Scientist: The target is ComFB, a late competence development protein from Eubacteriales: MLENHTEHLIREVLSENKQMYPSCNWAKWEDDVIQTVLNKMPPKYFLSTSDDAERLAYKYDKRLRMDALIKITEAVSEICVEE

The starting binder is an antibody Fv, numbered sequentially along each chain: VH: QVQLQQSGADLVRPGASVKLSCTASGFTFTDSLMHWVKQRPEQGLEWIGRISIEYRKTKYAPKFQDKATLTADTSSNTAYLQLSSLTSEDTAVYYCGRFFAGSSWGQGTTLTVSS VL: DIVMTQSQKLMSTSVGDRVSITCKASQIIGLLVAWYQQKPGQSPKPLIYLAFLRQTGVPDRFTGSGSGTDFTLTINNVQSDDLADYFCLQIAGLPFTFGAGTKLELK

The predicted pose of the binder on its target:
């Protein structure tokens, strides 16, 4: 199955940090936040020849995870306050 | 280079209306949220509201909901703050600005409301 | 409304010192705070956004920290050019609100 690993990264970072924004109605806005961030980060697909070390290096890249958190936070400030 | 150039100082009479301008350059005006802020020495900084330039969607602080009107003209890259029914409480410096990354504020417009 | 409290109105310091200016939110706001510097007769200058990210051109001796409700702007190796008012802004809930400011002056 072709999977965009940037989406997995974004969903994981969001899951770890949702409690920071308790006033956001996540039931309503979660998908819009994720989609907004997806449109701002390059997709990542692994070749069949990629090994587990390469996949783990992507998953735990601190710069990418911080970039995702920043973009999630910006999206929250734009989307969740529009109510 | 990002710039927000505001209109010059204005002296107006109570009861009148005024329209303050904020002309943008160095960024995509239509993609931005333009904020307006009032500053007085005793009351500090007060957020008036914001306008989504692309959608013309506005949000106002409750205090300013019947005082302020935010508009924009994309052909001139200019945002406007209109203040109505002016009183001495409206004497202040007014800023336009962008928040978040690449935050920038205009130089401010001094409005004096005097009999 | 979310209240942003800067408990110190005035702080005295010396060139070369380390100064910490605090801001407390009345509810959890995550990282949705910014810091501004303002000198007399000037518009506010953006310093920090999202609690810890420096705006372009801001010297690295300015650092932001905190999350949730308690936020700190730290100025290392204070310079005479850093003497100004400093205030926080929350962008987590409408209406957006500012702290009352902290004035930094020389001893």
């Amino acid at each position: 199955m072709l999977e965009n690993h940037t989406e997995h990264l974004i969903r994981e970072v969001l899951s770890e940090n949702k409690q920071m924004y308790p006033s956001c109605n996540w039931a309503k806005w979660e998908d819009d936040v994720i989609q907004t961030v997806l449109n701002k980060m390059p997709p990542k697909y692994f070749l069949s020849t990629s090994d587990d070390a390469e996949r783990l290096a992507y998953k735990y890249d601190k710069r990418l995870r911080m970039d995702a958190l920043i973009k999630i936070t910006e999206a929250v400030s734009e989307i969740c306050v529009e109510e | 280079q990002v710039q927000l150039q505001q209109s010059g100082a204005d002296l107006v009479r109570p009861g009148a209306s005024v329209k303050l301008s904020c002309t943008a350059s160095g960024f995509t005006f239509t993609d931005s949220l333009m904020h307006w802020v009032k500053q007085r020495p005793e009351q500090g900084l007060e957020w008036i509201g914001r306008i989504s330039i692309e959608y013309r969607k506005t949000k106002y602080a409750p205090k300013f909901q019947d005082k302020a009107t935010l508009t924009a003209d994309t052909s001139s890259n200019t945002a406007y703050l209109q203040l109505s029914s002016l009183t001495s409480e409206d004497t202040a410096v007014y800023y336009c600005g962008r928040f978040f990354a690449g935050s920038s504020w205009g130089q401010g417009t001094t409005l004096t409301v005097s009999s | 409304d979310i209240v942003m409290t800067q408990s110190q109105k005035l702080m005295s310091t010396s060139v070369g010192d380390r100064v910490s200016i605090t801001c407390k939110a009345s509810q959890i706001i995550g990282l949705l705070v910014a810091w501004y510097q303002q000198k007399p007769g000037q518009s506010p200058k953006p310093l920090i956004y999202l609690a810890f990210l420096r705006q372009t051109g801001v010297p690295d001796r300015f650092t932001g920290s905190g999350s949730g409700t308690d936020f700190t702007l730290t100025i290392n190796n204070v310079q005479s050019d850093d003497l100004a008012d400093y205030f926080c802004l929350q962008i987590a809930g409408l209406p957006f609100t500012f702290g009352a400011g902290t004035k930094l002056e020389l001893k």

Where do they meet?

Colleague: Light-chain loops cover the target's M20 to P22 and a helical face bearing M66, I70 and T73. The heavy chain reaches target S77 and forms salt bridges with E82. All structures and outcomes here are computed from modelled interfaces, with nothing measured.

Scientist: Heavy-chain F100 in CDR-H3 rests on target S77, light-chain L31 in CDR-L1 on M20 and L69, and light-chain A92 grazes S23 and V81. Does heavy-chain F100I plus light-chain L31I+A92Q weaken the hold?

Colleague: No, the predicted hold is about the same. The binder shifts, with I100 meeting target T73 and E74, I31 keeping only M20, and Q92 reaching P22. Light-chain G30 loses its backbone hydrogen bond to target M20 while heavy-chain S52 gains a bond to E78, so gains may offset losses. The start remains our baseline.

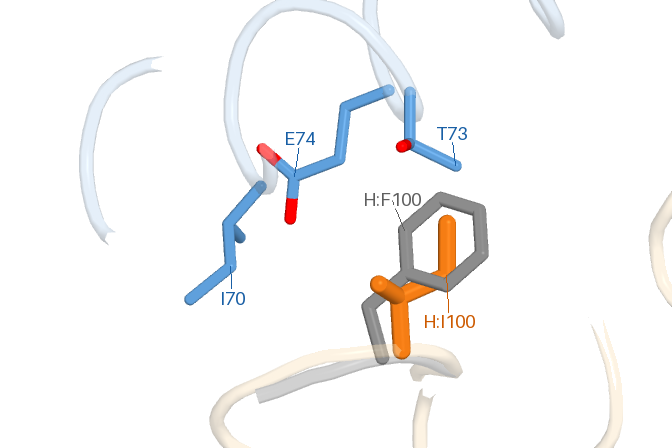
Heavy-chain F100I near target I70, T73 and E74, with the old binder overlaid on the new pose; in close-ups, old side chains are gray, new ones orange and target residues blue. The close-ups each come from a single predicted structure, whose polar contacts are dashed; the text follows the consensus of the predictions, so the two can differ.

Scientist: Heavy-chain T30 has no steady contact, heavy-chain K59 lies against target E82, and light-chain L50 in CDR-L2 covers I70 and T73. Your verdict on heavy-chain T30S+K59H plus light-chain L50I?

Colleague: Tighter, by prediction, so this becomes the baseline. S30 stays free, H59 only brushes target V81 and E82, and I50 sits on T73 and E74. These small changes don't explain the gain.

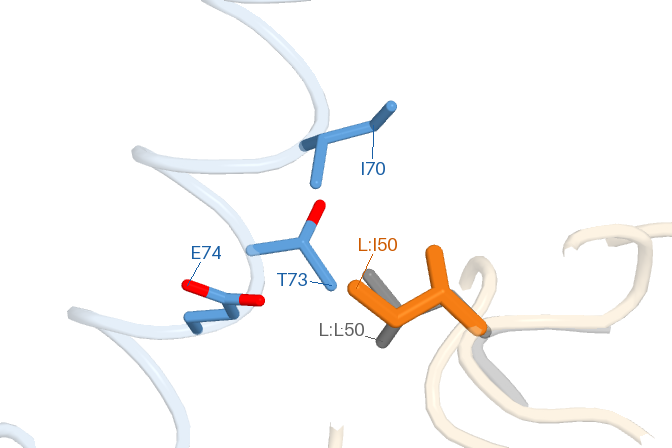
Light-chain L50I beside target I70, T73 and E74.

Scientist: Light-chain L32 nestles against target Y21, T73 and S77, while I29 grazes M20 and Y21, and I91 grazes S77. Does light-chain I29Y+L32E+I91Y undermine the baseline?

Colleague: Yes, severely in the prediction, and no reliable pose emerges. Burying a charge where leucine sat could be costly, as could fitting in two large rings.

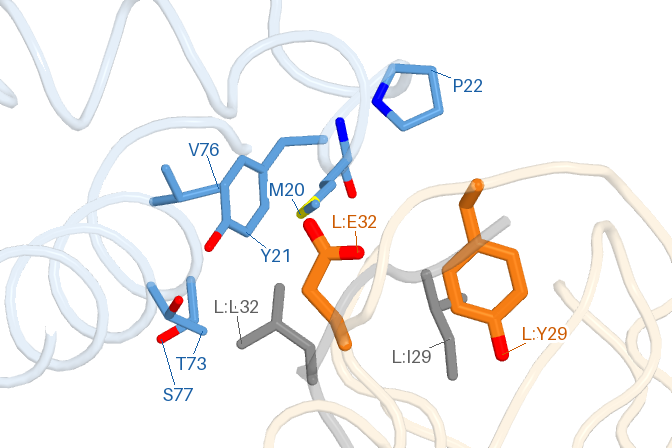
Light-chain L32E+I29Y with target M20, Y21, P22, T73, V76 and S77.

Scientist: Heavy-chain E54 and Y55 in CDR-H2 make no lasting contact, and F100 touches target E74 and S77. Tighter or looser after heavy-chain E54R+Y55R+F100I?

Colleague: Predicted tighter, and all three carry forward. R55 forms a salt bridge with target E82, R54 stays unengaged, and I100 retains E74. Positive charge plausibly suits this acidic stretch, though no swap is isolated.

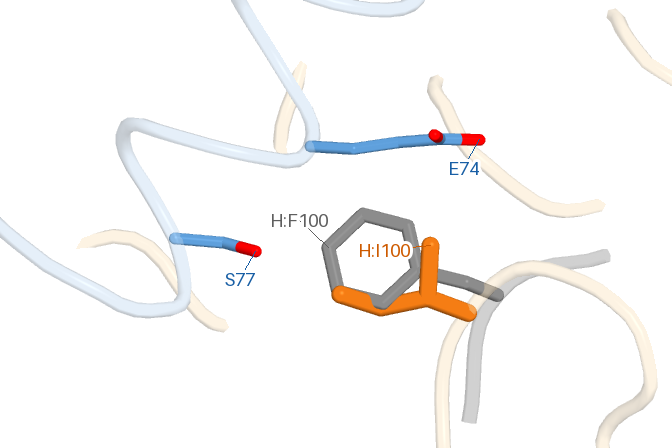
Heavy-chain F100I beside target E74 and S77.

Scientist: Light-chain F52 covers target M66 and I70, and L94 in CDR-L3 leans on V81. Is light-chain F52G+L94R an improvement?

Colleague: No, a large predicted regression. G52 has no steady contact, R94 merely skims target V81 and E82, and light-chain I91 leaves S77. Giving up two hydrophobic contacts is the likely cost.

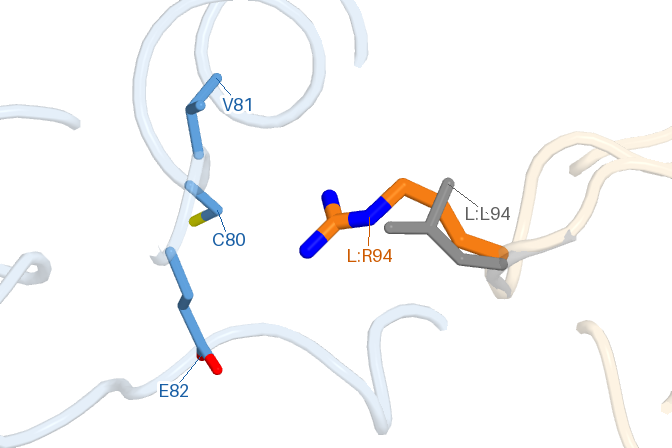
Light-chain L94R near target C80, V81 and E82, with the old binder overlaid on the new pose.

Scientist: Light-chain I28 sits on target P22, and L53 on I70. Is light-chain I28V+L53T harmful or helpful?

Colleague: Very harmful, the prediction suggests. Both shorter side chains scarcely reach their partners, and light-chain G30 loses its bond to target M20. Side-chain reach may matter here.

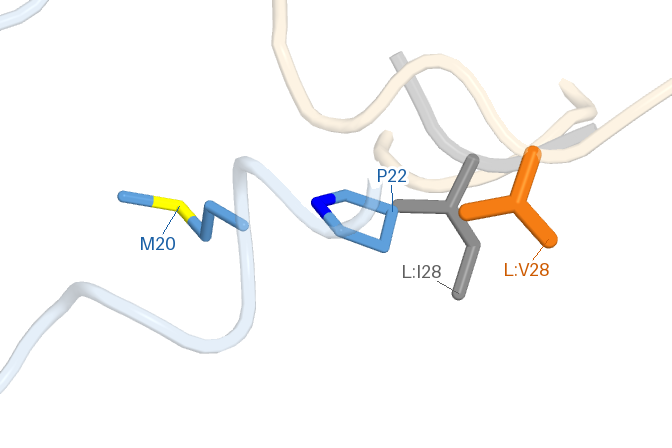
Light-chain I28V beside target M20 and P22.

Scientist: Does light-chain L32P+L53N reduce the hold, given that L32 contacts target Y21, T73 and S77, and L53 contacts I70?

Colleague: Yes, the predicted hold drops sharply. The pose moves, leaving P32 grazing target M20 and T73, and N53 grazing M66. Heavy-chain R55's salt bridge goes too. Neither rigid proline nor polar asparagine seems to replace leucine's packing.

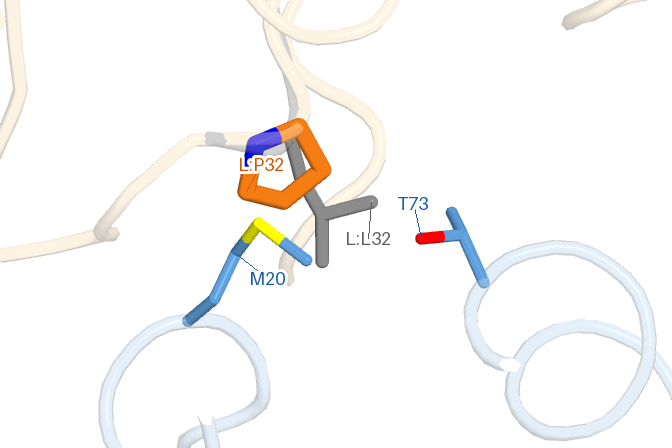
Light-chain L32P near target M20 and T73, with the old binder overlaid on the new pose.

Scientist: Light-chain L31 touches target M20 and L69 and has a backbone hydrogen bond with Y21; L53 touches I70, and L94 touches V81. What's the verdict on light-chain L31F+L53N+L94F?

Colleague: Looser, as modelled. N53 and F94 keep their partners, but F31 retains only target L69. The lost contacts at 31 or the added polarity at 53 could be responsible.

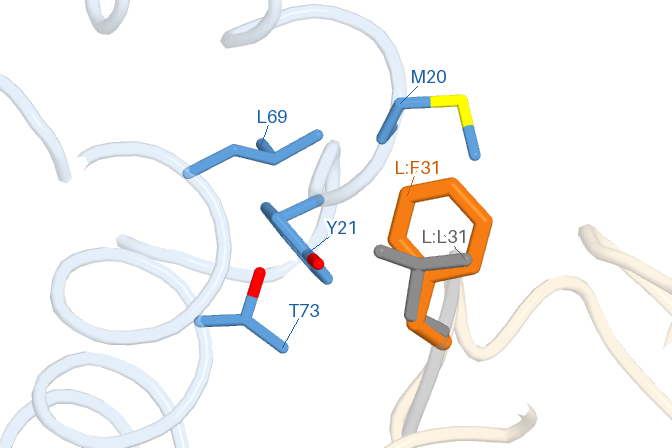
Light-chain L31F among target M20, Y21, L69 and T73.

Scientist: Heavy-chain I100 meets target E74, light-chain F52 meets M66 and I70, and light-chain I91 meets S77. Does heavy-chain I100L plus light-chain F52A+I91Y undercut the baseline?

Colleague: Yes, binding is predicted to weaken. Y91 keeps target S77, but L100 only brushes that serine and A52 loses contact. Uncovering the target's hydrophobic M66 probably contributes.

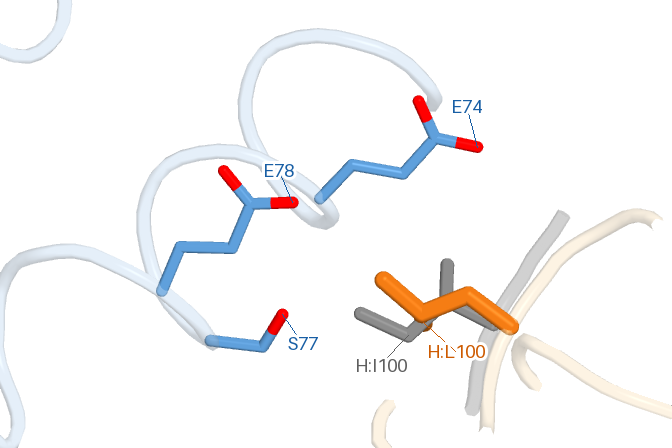
Heavy-chain I100L beside target E74, S77 and E78.

Scientist: Heavy-chain I100 rests on target E74, light-chain G30 bonds to M20's backbone, and light-chain L53 rests on I70. Tighter or looser with heavy-chain I100W plus light-chain G30D+L53F?

Colleague: Much looser, by prediction, with no dependable pose. The larger rings may crowd the helix, or aspartate may sit poorly beside methionine.

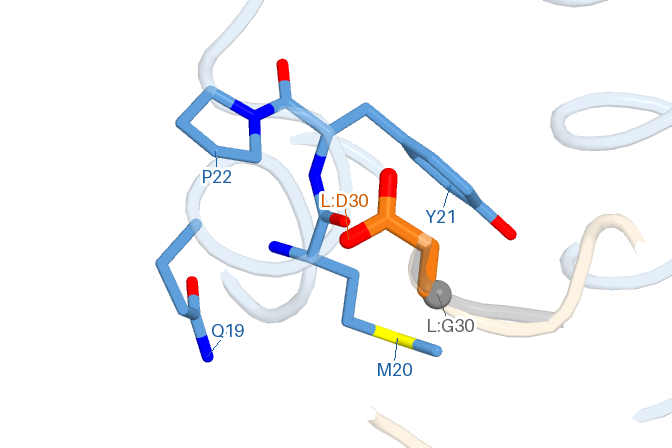
Light-chain G30D near target Q19, M20, Y21 and P22, with the mutant overlaid on the earlier pose.

Scientist: Heavy-chain R55 forms a salt bridge with target E82, heavy-chain H59 lies against it, and light-chain A92 skims S23 and V81. Does heavy-chain R55K+H59R plus light-chain A92V improve binding?

Colleague: No, predicted binding is neither better nor worse, so the baseline stays. K55 loses the bridge, R59 bonds to the backbone of target E82 and E83, and V92 remains peripheral. One polar contact may be replacing another.

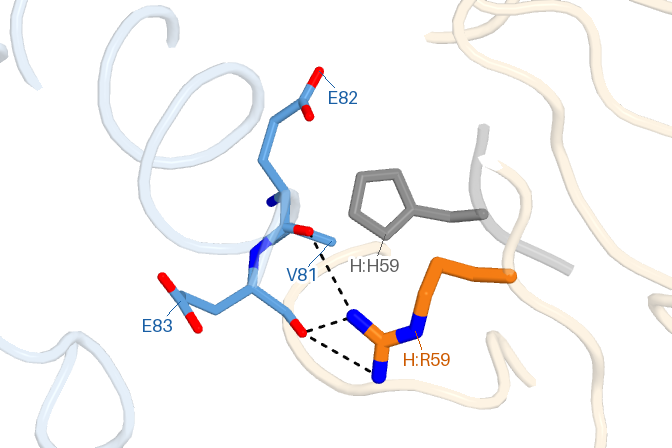
Heavy-chain H59R beside target V81, E82 and E83.

Scientist: Light-chain L31 engages target M20, Y21 and L69, and I50 engages T73 and E74. Does light-chain L31I+I50L help or harm?

Colleague: It harms, according to the model. In a shifted pose, L50 covers target I70 and T73, while I31 keeps only M20. Light-chain G30 loses its bond, and L32 leaves target T73 and S77. New heavy-chain bonds to target E78 apparently don't compensate.

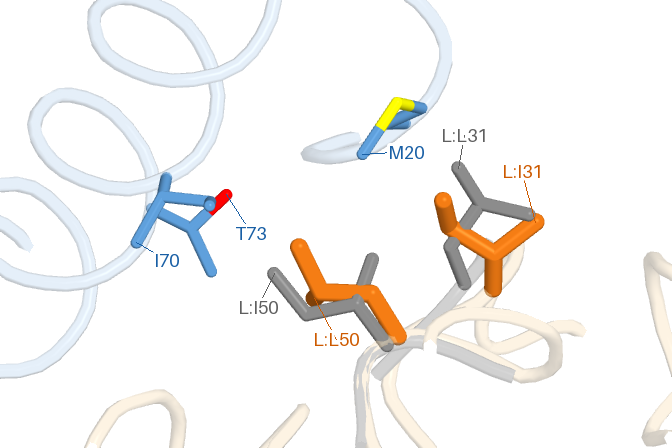
Light-chain L31I+I50L near target M20, I70 and T73, with the old binder overlaid on the new pose.

Scientist: Light-chain L32 lies on target Y21, T73 and S77, framework Y49 grazes E74, and F52 covers M66 and I70. Does light-chain L32Y+Y49W+F52Y loosen the grip?

Colleague: Yes, the predicted grip is far weaker, and the pose is uncertain. Every swap adds bulk, so crowding is plausible, but there are no trustworthy contacts to confirm it.

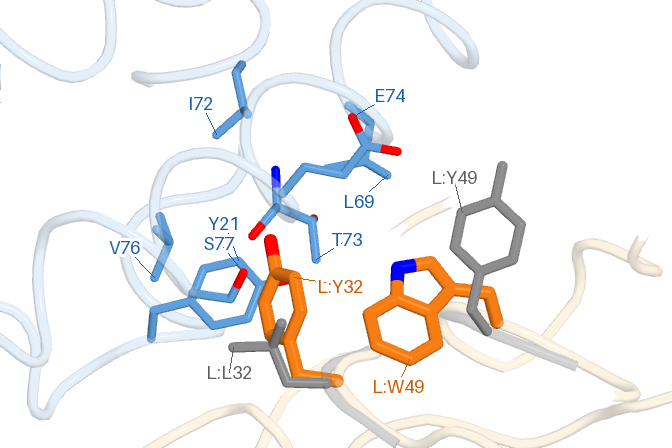
Light-chain L32Y+Y49W near target Y21, L69 and I72 to E74, V76 and S77, with the mutant overlaid on the earlier pose.

Scientist: Heavy-chain S52 has no stable contact, light-chain G93 brushes target V81, and light-chain F96 presses against it. Tighter, looser or the same for heavy-chain S52T plus light-chain G93R+F96L?

Colleague: About the same in the prediction, and we keep the baseline. T52 stays free, R93 grazes target S23, and L96 lets go of V81. That contact may be dispensable.

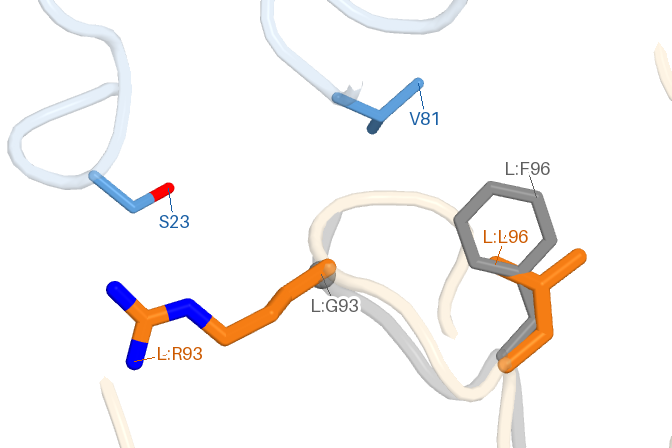
Light-chain G93R+F96L beside target S23 and V81.

Scientist: Heavy-chain H59 touches target E82, and light-chain L31 has M20, Y21 and L69. Does heavy-chain H59K plus light-chain L31I undermine that fit?

Colleague: Yes, predicted binding falls. K59 adds a bond to target E82's backbone, but I31 again keeps only M20. Light-chain G30 loses its bond in every L31I mutant, so isoleucine's branching near the backbone may disturb the loop, although the first such mutant holds level overall.

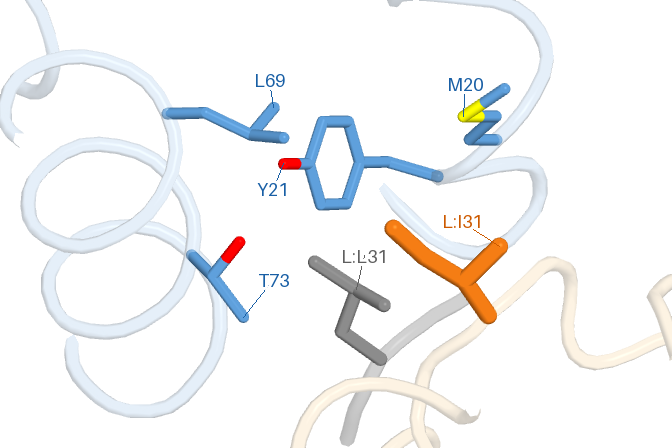
Light-chain L31I among target M20, Y21, L69 and T73.

Scientist: Light-chain G30 has that backbone bond to target M20, and L94 contacts V81. Tighter or looser after light-chain G30S+L94Y?

Colleague: Tighter, as computed, making this the baseline. The pose shifts, and S30 nestles against target M20. Y94 contacts target S77 and V81 and hydrogen-bonds to S77's backbone, while heavy-chain S52 bonds to E78 and heavy-chain D31 to K40. Tyrosine's hydroxyl offers a bond that leucine and phenylalanine side chains cannot, which may help, though serine could share the credit.

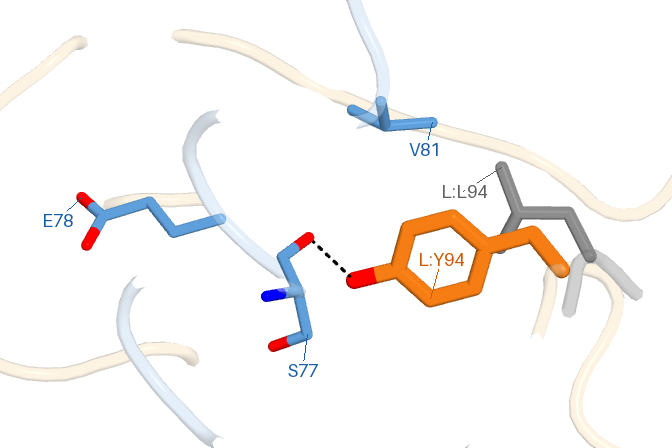
Light-chain L94Y near target S77, E78 and V81, with the old binder overlaid on the new pose.

Scientist: Heavy-chain A101 touches target E74 and bonds to it through the backbone; light-chain I50 now rests on L69 and I70. Is heavy-chain A101E plus light-chain I50L an improvement?

Colleague: Yes, a predicted improvement, and both carry forward. E101 keeps the backbone bond, lies along target I70 and forms a salt bridge with K71. L50 retains I70, while heavy-chain D31 leaves target K40. The bridge may outweigh repulsion from the target's nearby D67 and E74, but neither swap is tested alone.

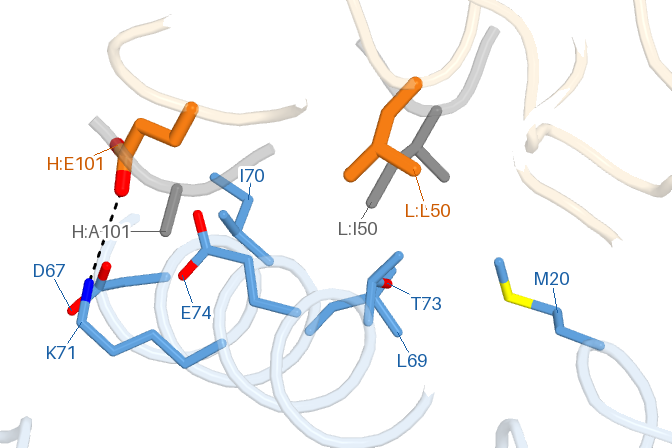
Heavy-chain A101E and light-chain I50L with target M20, D67, L69, I70, K71, T73 and E74.

Scientist: Heavy-chain R50 bonds to the backbone of target S77 and E78, light-chain F52 covers M66, and light-chain F96 skims S77. Is heavy-chain R50Y plus light-chain F52V+F96R harmful or helpful?

Colleague: Harmful, going by the prediction. Y50 keeps only the bond to target E78, V52 loses M66, and light-chain Y94 stops packing against S77. R96's new bond to that serine seems insufficient.

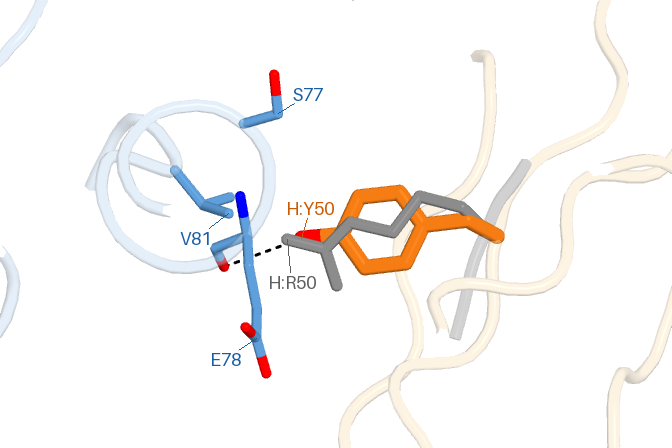
Heavy-chain R50Y beside target S77, E78 and V81.

Scientist: Which design comes out best?

Colleague: The one carrying heavy-chain T30S+E54R+Y55R+K59H+F100I+A101E and light-chain G30S+L94Y, with light-chain 50 back to leucine. It is predicted to bind far better than the start, with a confidently modelled interface: VH: QVQLQQSGADLVRPGASVKLSCTASGFTFSDSLMHWVKQRPEQGLEWIGRISIRRRKTHYAPKFQDKATLTADTSSNTAYLQLSSLTSEDTAVYYCGRFIEGSSWGQGTTLTVSS VL: DIVMTQSQKLMSTSVGDRVSITCKASQIISLLVAWYQQKPGQSPKPLIYLAFLRQTGVPDRFTGSGSGTDFTLTINNVQSDDLADYFCLQIAGYPFTFGAGTKLELK

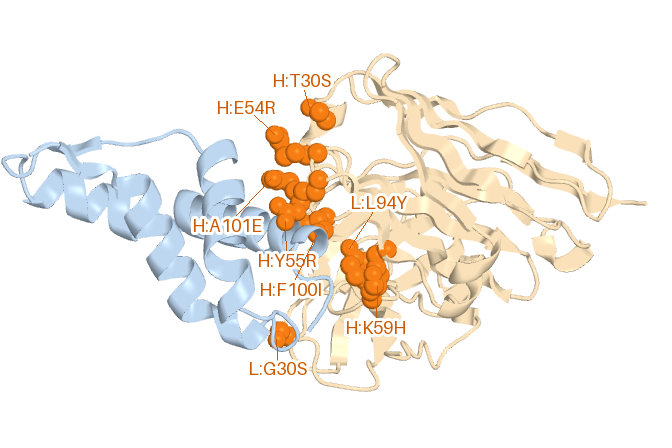
The final complex, with the target pale blue, the binder pale orange and side chains that differ from the start as orange spheres.

Scientist: So what does this target want?

Colleague: The predictions favor hydrophobic cover on its M20, Y21, M66 and I70, supplied by light-chain L32, F52 and L53, with leucine or isoleucine at light-chain 50. They also favor leucine at light-chain 31, small S30 beside it, and light-chain Y94 to combine packing on target V81 with a bond to S77.

Around target S77 and E78, they favor hydrogen-bond donors such as heavy-chain R50 and S52, with R55 packed alongside. Heavy-chain I100 covers target T73 and E74, and acidic E101 pairs with K71.

They disfavor shrinking light-chain F52, making light-chain L53 polar, and putting charge, proline or a large ring at light-chain 32. Every mutant combines swaps, so these preferences are inferences from groups of changes.